A minibinder against a DUF4878 domain protein from Janibacter

The binder covers a surface of the Janibacter DUF4878 domain-containing protein where helices meet strands. Nonpolar side chains line its middle, while acidic residues and an exposed turn lie along its edges. The structures here are computer predictions, and each effect on binding is estimated from the modelled interface rather than measured.

The target sequence is: MKKIATIIAASALTIGLAGCGGGNDAEKTVETFGQALKDKDFKTVCDTIDPELVKTIEAGSPDGQSCADAMKASEDELTGEIGEDDEINIVKSEIAEDEKTATVTVKNKDDKEQDIKLKKVEDSWKITF

The starting binder, 84 residues long, is: NDEDKEVKKNIEKAVKIFKKLVRKLLKKYKDDPEKRKLLKKIAKKAKKSFKKELEKNGLNTFFSTFFAVIETYEQIEIIKKKLQ

Backbone model:
């Protein structure tokens, strides 16, 4: 969190605004993930995460379910605490110099921060561990 | 405090999903008493281990339960490999 200065120092910015493609796409992935959870759109949830995590979910599924079906089966646990008025609160992001990994910092209702790791897979940012 | 309650809530959700998945695996091995016994033993050990890991992590509502769910599926994959 405090170890690396963010390139995006103006924390109030809507950085994904108009035409700033590469640097803002990691934040867009995080926003898309959060909206997909709110909408219970588990296909999109699975599309926004690292394909290796998708493989893990599918390999772990006892019934051979797809990632989306496995997430749907856990719908209550995944979305039960997420209200329609809840939103992901992105406070900053940092993209590595090689533009292959990124960290998006979000905060919860108690103003506690959490770093979300992303990696670029086939020109798309994916949430990973 | 409120953080401890959130973590406990996430752990309860993960354990619930884990138990459902183990129950489904037990159904697949209904006619194999040795694999059923091994599954129960491994599942009990895995449950203790990943609960401990979850106690270290996860505060944001959008991500904490999701990461706990991913961990659960990872543990089930490990169990399935040991049963092969």
């Amino acid at each position: 969190m405090k170890k690396i200065a963010t390139i995006i120092a103006a924390s109030a910015l809507t950085i994904g605004l108009a035409g700033c493609g590469g640097g803002n796409d990691a934040e867009k992935t995080v926003e898309t993930f959060g909206q997909a959870l709110k909408d219970k759109d588990f296909k999109t949830v699975c599309d926004t995460i690292d394909p290796e995590l998708v493989k893990t979910i599918e390999a772990g599924s006892p019934d051979g379910q797809s990632c989306a079906d496995a997430m749907k089966a856990s719908e209550d646990e995944l979305t039960g605490e997420i209200g329609e008025d809840d939103e992901i609160n992105i406070v900053k992001s940092e993209i590595a110099e090689d533009e292959k990994t990124a960290t998006v910092t979000v905060k919860n209702k108690d103003d506690k921060e959490q770093d979300i790791k992303l990696k670029k897979v086939e020109d798309s940012w994916k949430i990973t561990f | 405090n409120d953080e401890d309650k959130e973590v406990k809530k996430n752990i309860e959700k993960a354990v619930k999903i884990f138990k459902k998945l183990v129950r489904k695996l037990l159904k697949k091995y209904k006619d194999d008493p040795e694999k059923r016994k091994l599954l129960k033993k491994i599942a009990k050990k895995a449950k203790k281990s990943f609960k401990k890991e979850l106690e270290k992590n996860g505060l944001n509502t959008f991500f904490s339960t999701f990461f706990a769910v991913i961990e659960t599926y990872e543990q089930i994959e490990i169990i399935k490999k040991k049963l092969q």

The binder's first helix lays lysines beside the target's Glu77 and Glu81 and leucines against its Pro62. A loop and the third helix bring the binder's Phe62, Phe63, Phe66, Phe67 and Ile70 onto the nonpolar lining. Each round mutates the best design so far, called the parent, and is compared with it.

Round 1 makes Lys9Gln+Phe62Val, which is predicted to be harmless. Neutral Gln9 gives up the salt bridge to the target's Glu81. Phe62 lies against target residues including Leu37, Ile82 and Ile88, whereas the smaller valine sits by Val106, Lys107 and Asn108. The loop seems able to settle in more than one way. With nothing gained, the parent stays.

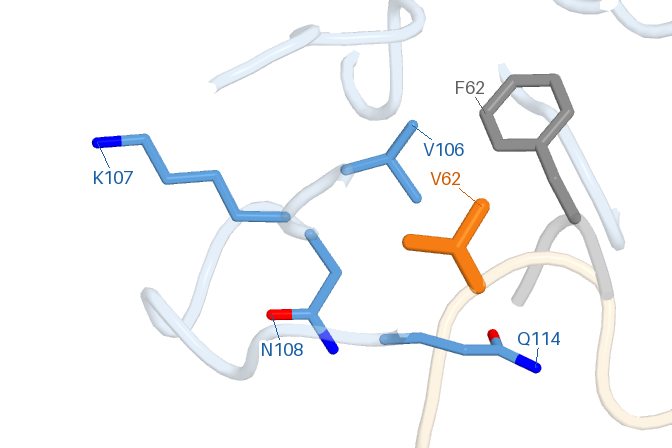
Phe62Val near target Val106, Lys107 and Asn108, with the old binder laid onto the new pose; the old side chain is gray, the new one orange and the target's residues blue. Only one of the repeated predictions is pictured each time, with dashes for its possible hydrogen bonds; the text goes by what most predictions agree on, which may be fewer bonds.

In round 2, Ile17Thr+Leu25Val comes out behind in the prediction. Ile17 rests on the target's Ser74 and Glu77, which threonine only grazes, and Val25 loses the leucine's contact with target Pro62. The binder's Lys16 also loses its salt bridge to target Glu77. The first helix appears to loosen, though neither mutation can be singled out.

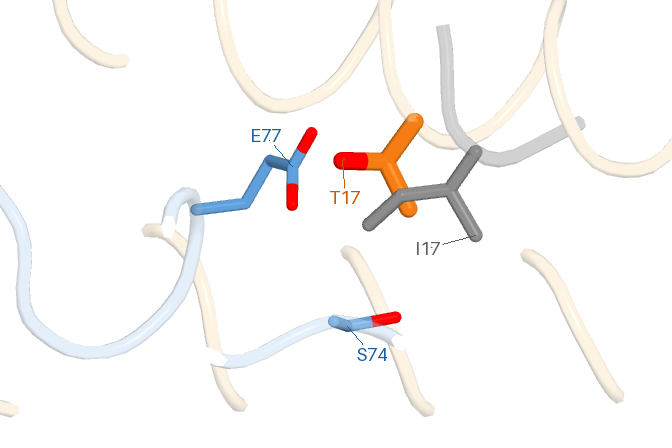
Ile17Thr beside target Ser74 and Glu77.

Round 3, Leu25Ala+Ile70Leu, is also a predicted loss. Alanine falls short of the target's Pro62, and Leu70 keeps target Leu53 and Ile57 but lets go of Phe129. Salt bridges from the first helix to target Lys112 and Glu81 disappear too. As in round 2, a shorter residue 25 accompanies a poorer result.

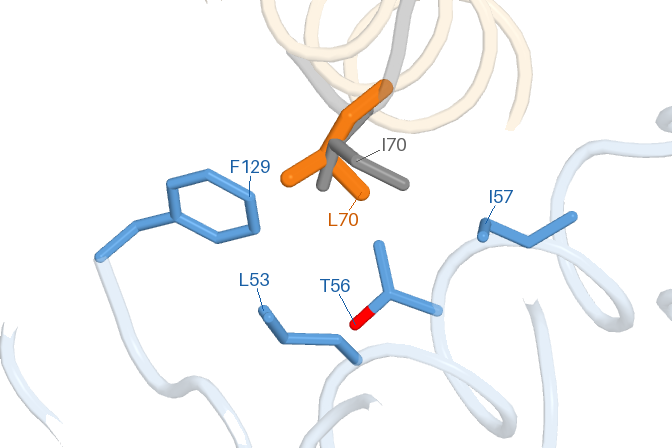
Ile70Leu with target Leu53, Ile57 and Phe129.

Phe62Tyr+Phe66Glu, in round 4, comes out level in the prediction and is not kept. Tyr62 lies on the target's Ile88, Val106, Asn108 and Ile116. Phe66 fills a pocket formed by target Phe33, Val45, Ile49, Met71 and Leu78; glutamate retains Phe33 and Leu78 and adds Leu37 and Phe129. Tolerance of an acid here is surprising. Its methylene groups may supply some packing, and the binder's Phe63 shifts toward target Leu37 and Phe129, perhaps compensating.

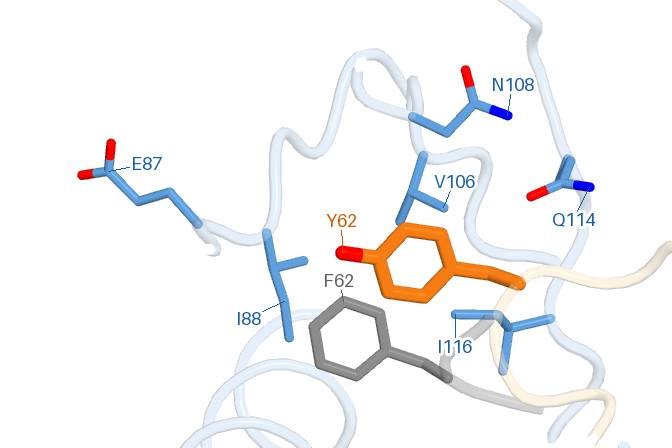
Phe62Tyr near target Ile88, Val106, Asn108 and Ile116, with the old binder laid onto the new pose.

Round 5 tries Phe66Met+Lys80Met, a large predicted loss. The mutations remove the ring from the target's Phe33 pocket and the amine that hydrogen-bonds to the backbone of target Ala59 and Ser61. The binder can no longer be placed reliably, so there are no new contacts to interpret.

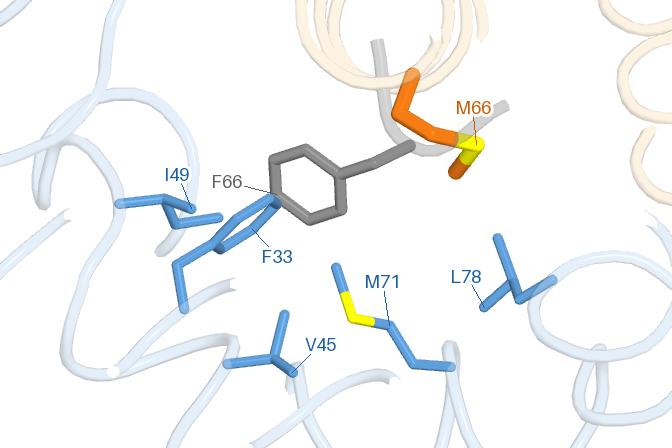
Phe66Met with target Phe33, Val45, Ile49, Met71 and Leu78.

Round 6 makes Ile70Leu alone, with no appreciable predicted change, and the parent stands. Leucine again holds the target's Leu53 and Ile57 while losing Phe129, which the binder's Phe63 and Phe66 now touch. This suggests that the loss in round 3 comes from Leu25Ala or from the combination.

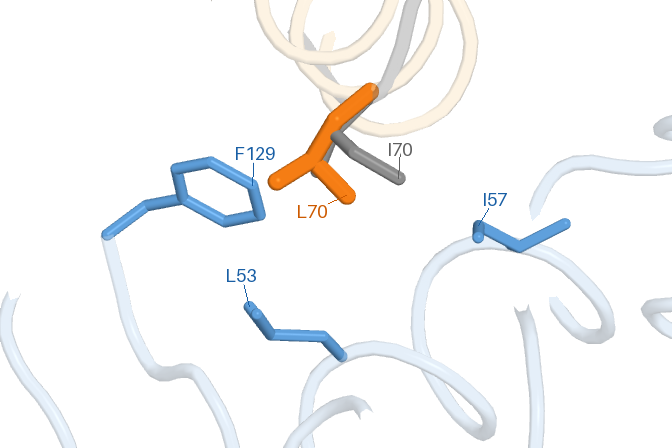
Ile70Leu beside target Leu53, Ile57 and Phe129.

In round 7, Asn10Ser+Lys28Ile+Phe62Arg is predicted to be helpful. Residue 10 has no lasting target contact in either form. Ile28 replaces a hydrogen bond to the backbone of target Pro62 with nonpolar packing on that proline. Arg62 trades the ring's broad contacts for a salt bridge to target Asp86, while the binder's Phe63 moves onto Gly34 and Leu37, which Phe62 had covered. Both new contacts suit their partners chemically, but the credit cannot be divided. All three mutations enter the parent.

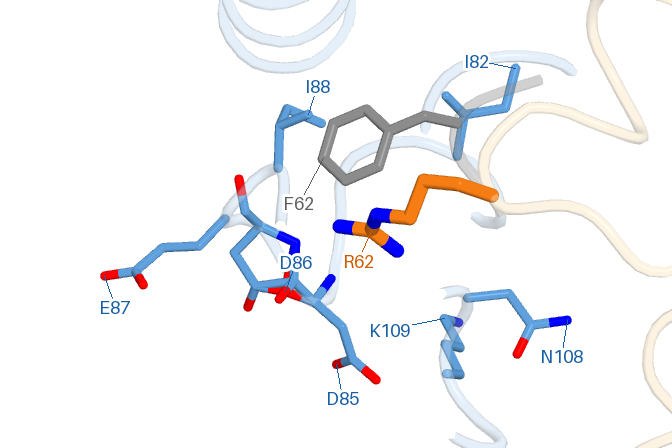
Phe62Arg near target Ile82, Asp86, Glu87 and Ile88.

Phe66Asp, in round 8, comes out far behind in the prediction. Aspartate loses the ring's contacts in the pocket and touches only target Leu37. It probably leaves a cavity and brings charge into nonpolar surroundings with less hydrocarbon to offer than the glutamate of round 4, which also had different neighbours.

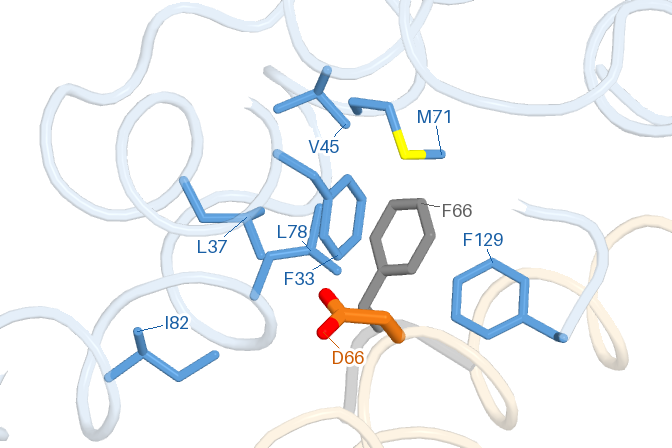
Phe66Asp among target Phe33, Leu37, Val45, Met71 and Leu78.

Round 9 makes Lys80Tyr, which is predicted to be harmful. Lys80 hydrogen-bonds to the backbone of target Ala59 and Ser61, whereas tyrosine finds no stable partner. A flexible, positively charged side chain likely suits the exposed carbonyls at the end of this target helix better than a rigid ring does.

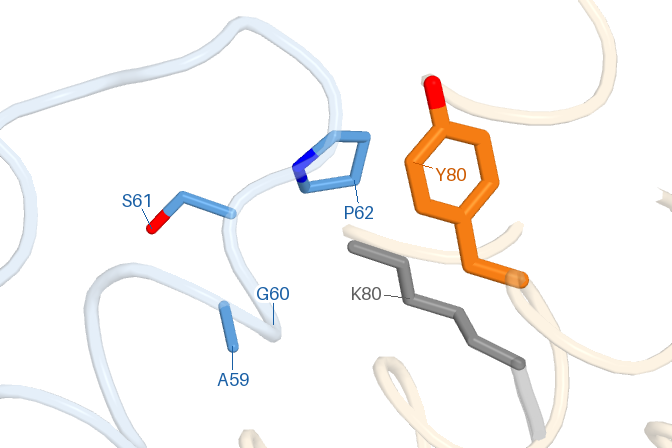
Lys80Tyr beside target Ala59, Gly60, Ser61 and Pro62.

Round 10 brings Ile17Val, a predicted gain, and the mutation joins the parent. Valine, one carbon smaller, stays on the target's Glu77 and gives up Ser74. The contacts do not explain the improvement. Since the similarly sized threonine of round 2 came with Leu25Val, the two residues cannot be compared directly.

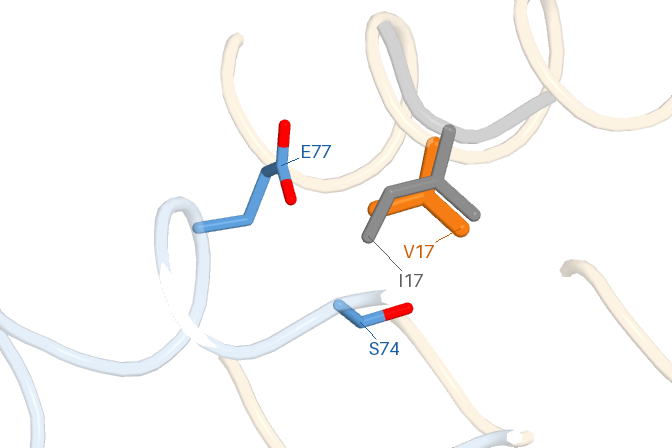
Ile17Val next to target Ser74 and Glu77.

With Val69Ser+Glu71Tyr, round 11 falls far behind in the prediction. Val69 lightly touches the target's Met71, Ser74 and Leu78, serine only brushes Leu78, and residue 71 has no lasting contact before or after. Yet the binder shifts, its Thr65 loses hydrogen bonds to target Glu81, and its Glu74 leaves target Thr56. The damage seems to involve the seating of the whole third helix.

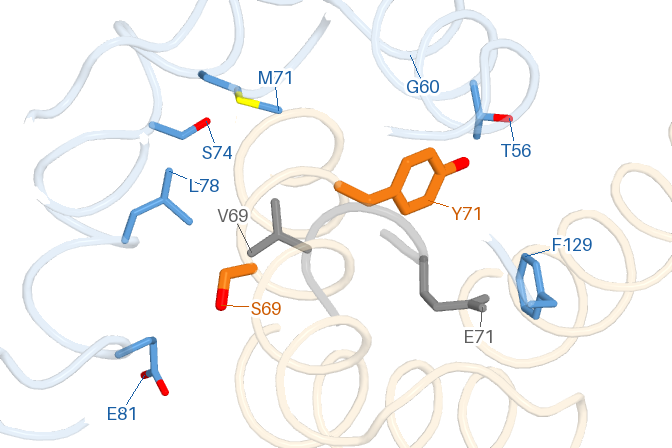
Val69Ser+Glu71Tyr with target Met71, Ser74, Leu78 and Phe129.

Val69Ile, in round 12, is predicted to be harmless. Isoleucine turns a glancing contact with target Leu78 into firmer packing. There seems to be room for a larger nonpolar residue but no reward for it, and Val69 stays.

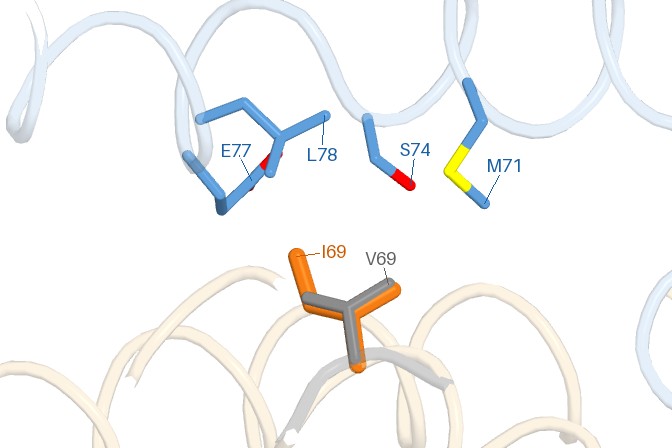
Val69Ile beside target Met71, Ser74 and Leu78.

Round 13 combines Glu71Leu+Tyr73Phe and draws level with the parent in the prediction. Leu71 gains contact with target Phe129. Phe73 loses the hydroxyl's bond to the backbone of target Ala70 but keeps the ring's packing on Ile57, Gly60, Ser61, Ala70 and Met71. The binder's Thr61 gains a hydrogen bond to target Gln114 as its Thr65 loses those to Glu81. These exchanges may cancel, and neither mutation is kept.

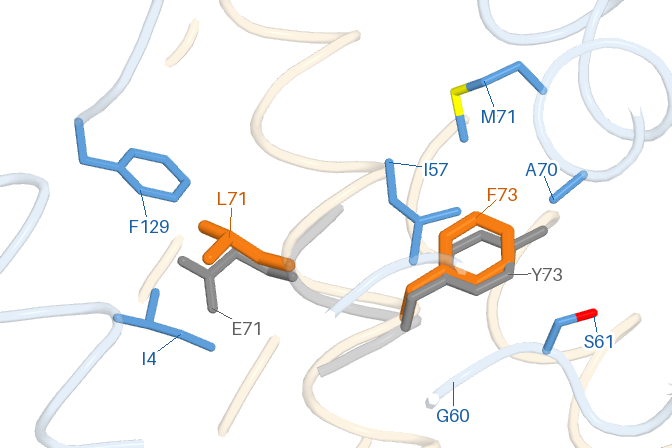
Glu71Leu+Tyr73Phe with target Ile57, Gly60, Ala70, Met71 and Phe129.

In round 14, Phe66Tyr+Glu74Gln+Ile76His is predicted to be very harmful. Gln74 stays on target Thr56, and His76 adds a backbone hydrogen bond to its contact with target Gly60. Tyr66, however, leaves most of the pocket, keeping target Met71 and turning toward Leu37, Phe42 and Ile82. The binder shifts, breaking the salt bridge between its Lys24 and target Asp63. A poor fit for the added hydroxyl is a plausible cause, though it is not tested alone.

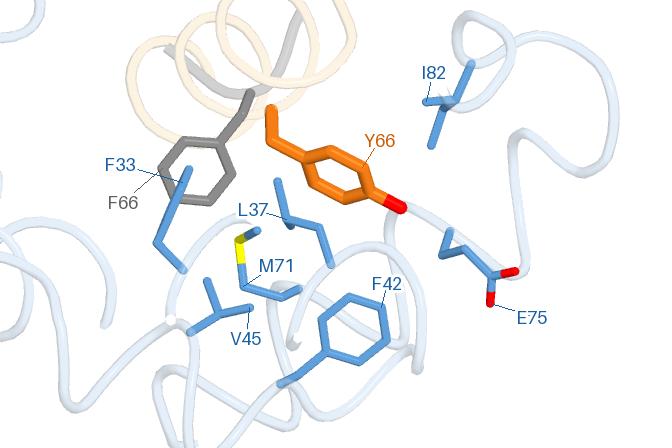
Phe66Tyr among target Phe33, Leu37, Phe42, Met71 and Ile82.

Phe63Gln+Tyr73Phe gives a predicted loss in round 15. Phe63 nestles among the target's Phe33, Leu37, Ile88 and Ile116, but polar glutamine only skims Ile88. The binder moves, leaving its Phe73 on target Met71 alone. Because Phe73 packs well in round 13, the missing ring at 63 is the likelier cause.

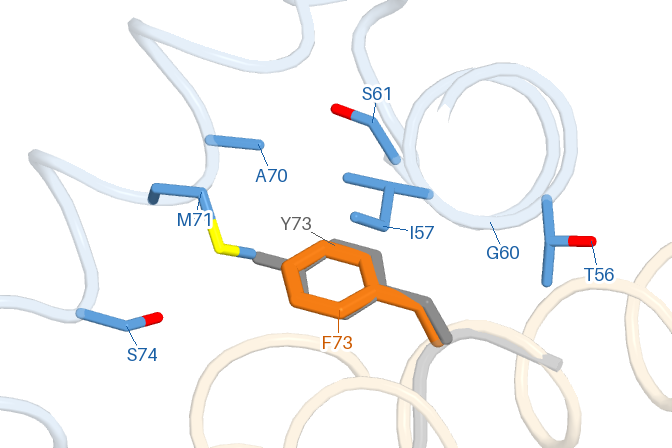
Tyr73Phe near target Ile57, Gly60, Ala70 and Met71.

Round 16, Phe67Leu+Ile70Met+Glu71Leu, comes out behind in the prediction. Leu67 keeps target Phe129 but loses Ile127, Met70 holds only target Ile57, and Leu71 reaches Phe129. The binder again shifts. All the new residues are nonpolar, so shape at 67 and 70 probably matters as well as hydrophobicity.

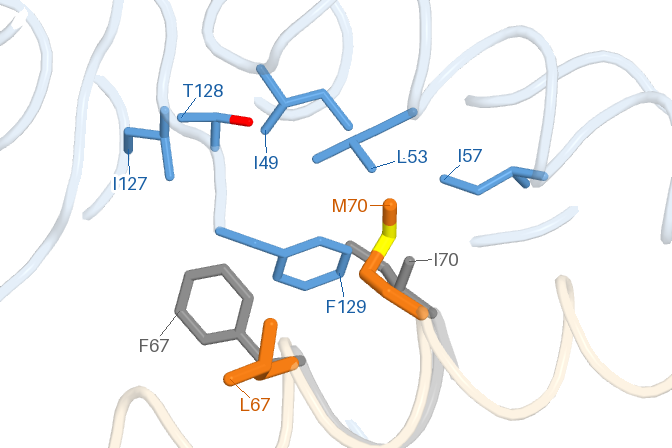
Phe67Leu+Ile70Met with target Leu53, Ile57, Ile127 and Phe129.

In round 17, Arg62Lys+Tyr73Phe comes out ahead in the prediction and becomes the parent. By this stage Arg62 merely rests on target Val106. Lysine restores the salt bridge to target Asp86 and lays its hydrocarbon stem on Val106 and Ile116, while the binder's Thr61 bonds to the backbone of target Asp115. Phe73 retains the tyrosine's packing without its hydrogen bond. The added contacts point toward Lys62, although neither mutation is isolated.

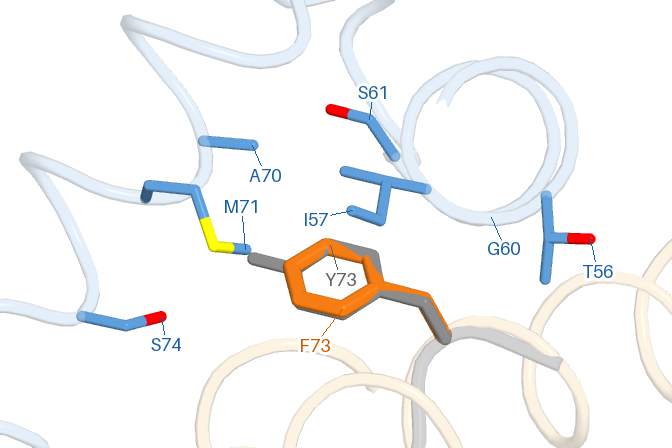
Tyr73Phe beside target Ile57, Gly60, Ser61, Ala70 and Met71.

This design is the best of the series. It carries Asn10Ser+Ile17Val+Lys28Ile+Phe62Lys+Tyr73Phe relative to the start and comes out far ahead of it in the prediction, with a confidently modelled interface.

Its sequence is: NDEDKEVKKSIEKAVKVFKKLVRKLLKIYKDDPEKRKLLKKIAKKAKKSFKKELEKNGLNTKFSTFFAVIETFEQIEIIKKKLQ

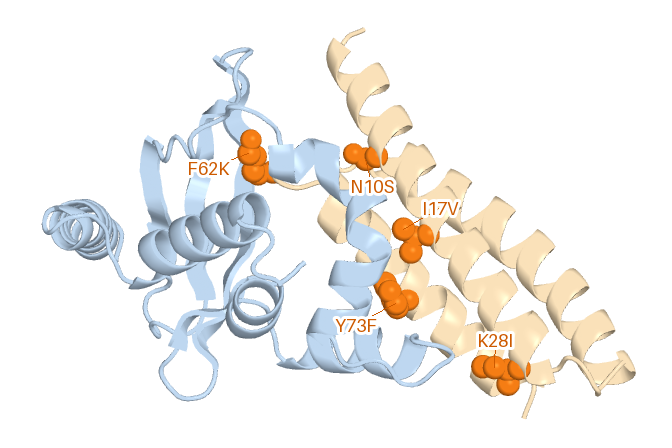
The whole final complex, with the target pale blue, the binder pale orange and the side chains that differ from the start as orange spheres.

The predictions favor a closely fitted nonpolar core on this target. The binder's Phe66 fills the pocket between target Phe33 and Leu78, its Phe63 covers Leu37 and Ile88, and its Phe67 lies on Ile127 and Phe129. Isoleucine or leucine serves at binder position 70, valine or isoleucine at 69, and an aromatic ring at 73, where the hydroxyl appears dispensable.

At the edges, the predictions favor lysine at binder position 62 near target Asp86, and at 80 against the backbone of target Ala59 and Ser61. The best first helix pairs Lys20 and Lys24 with target Glu77 and Asp63, has valine at 17, and sets Leu21, Leu25 and Ile28 against target Pro62.

The clearest changes to avoid are aspartate at binder position 66 and tyrosine at 80, each predicted to be harmful alone. Evidence from combined mutations also argues against shortening Leu25, putting polar residues at 63 or 69, placing methionine or tyrosine at 66, and replacing Phe67 and Ile70 together.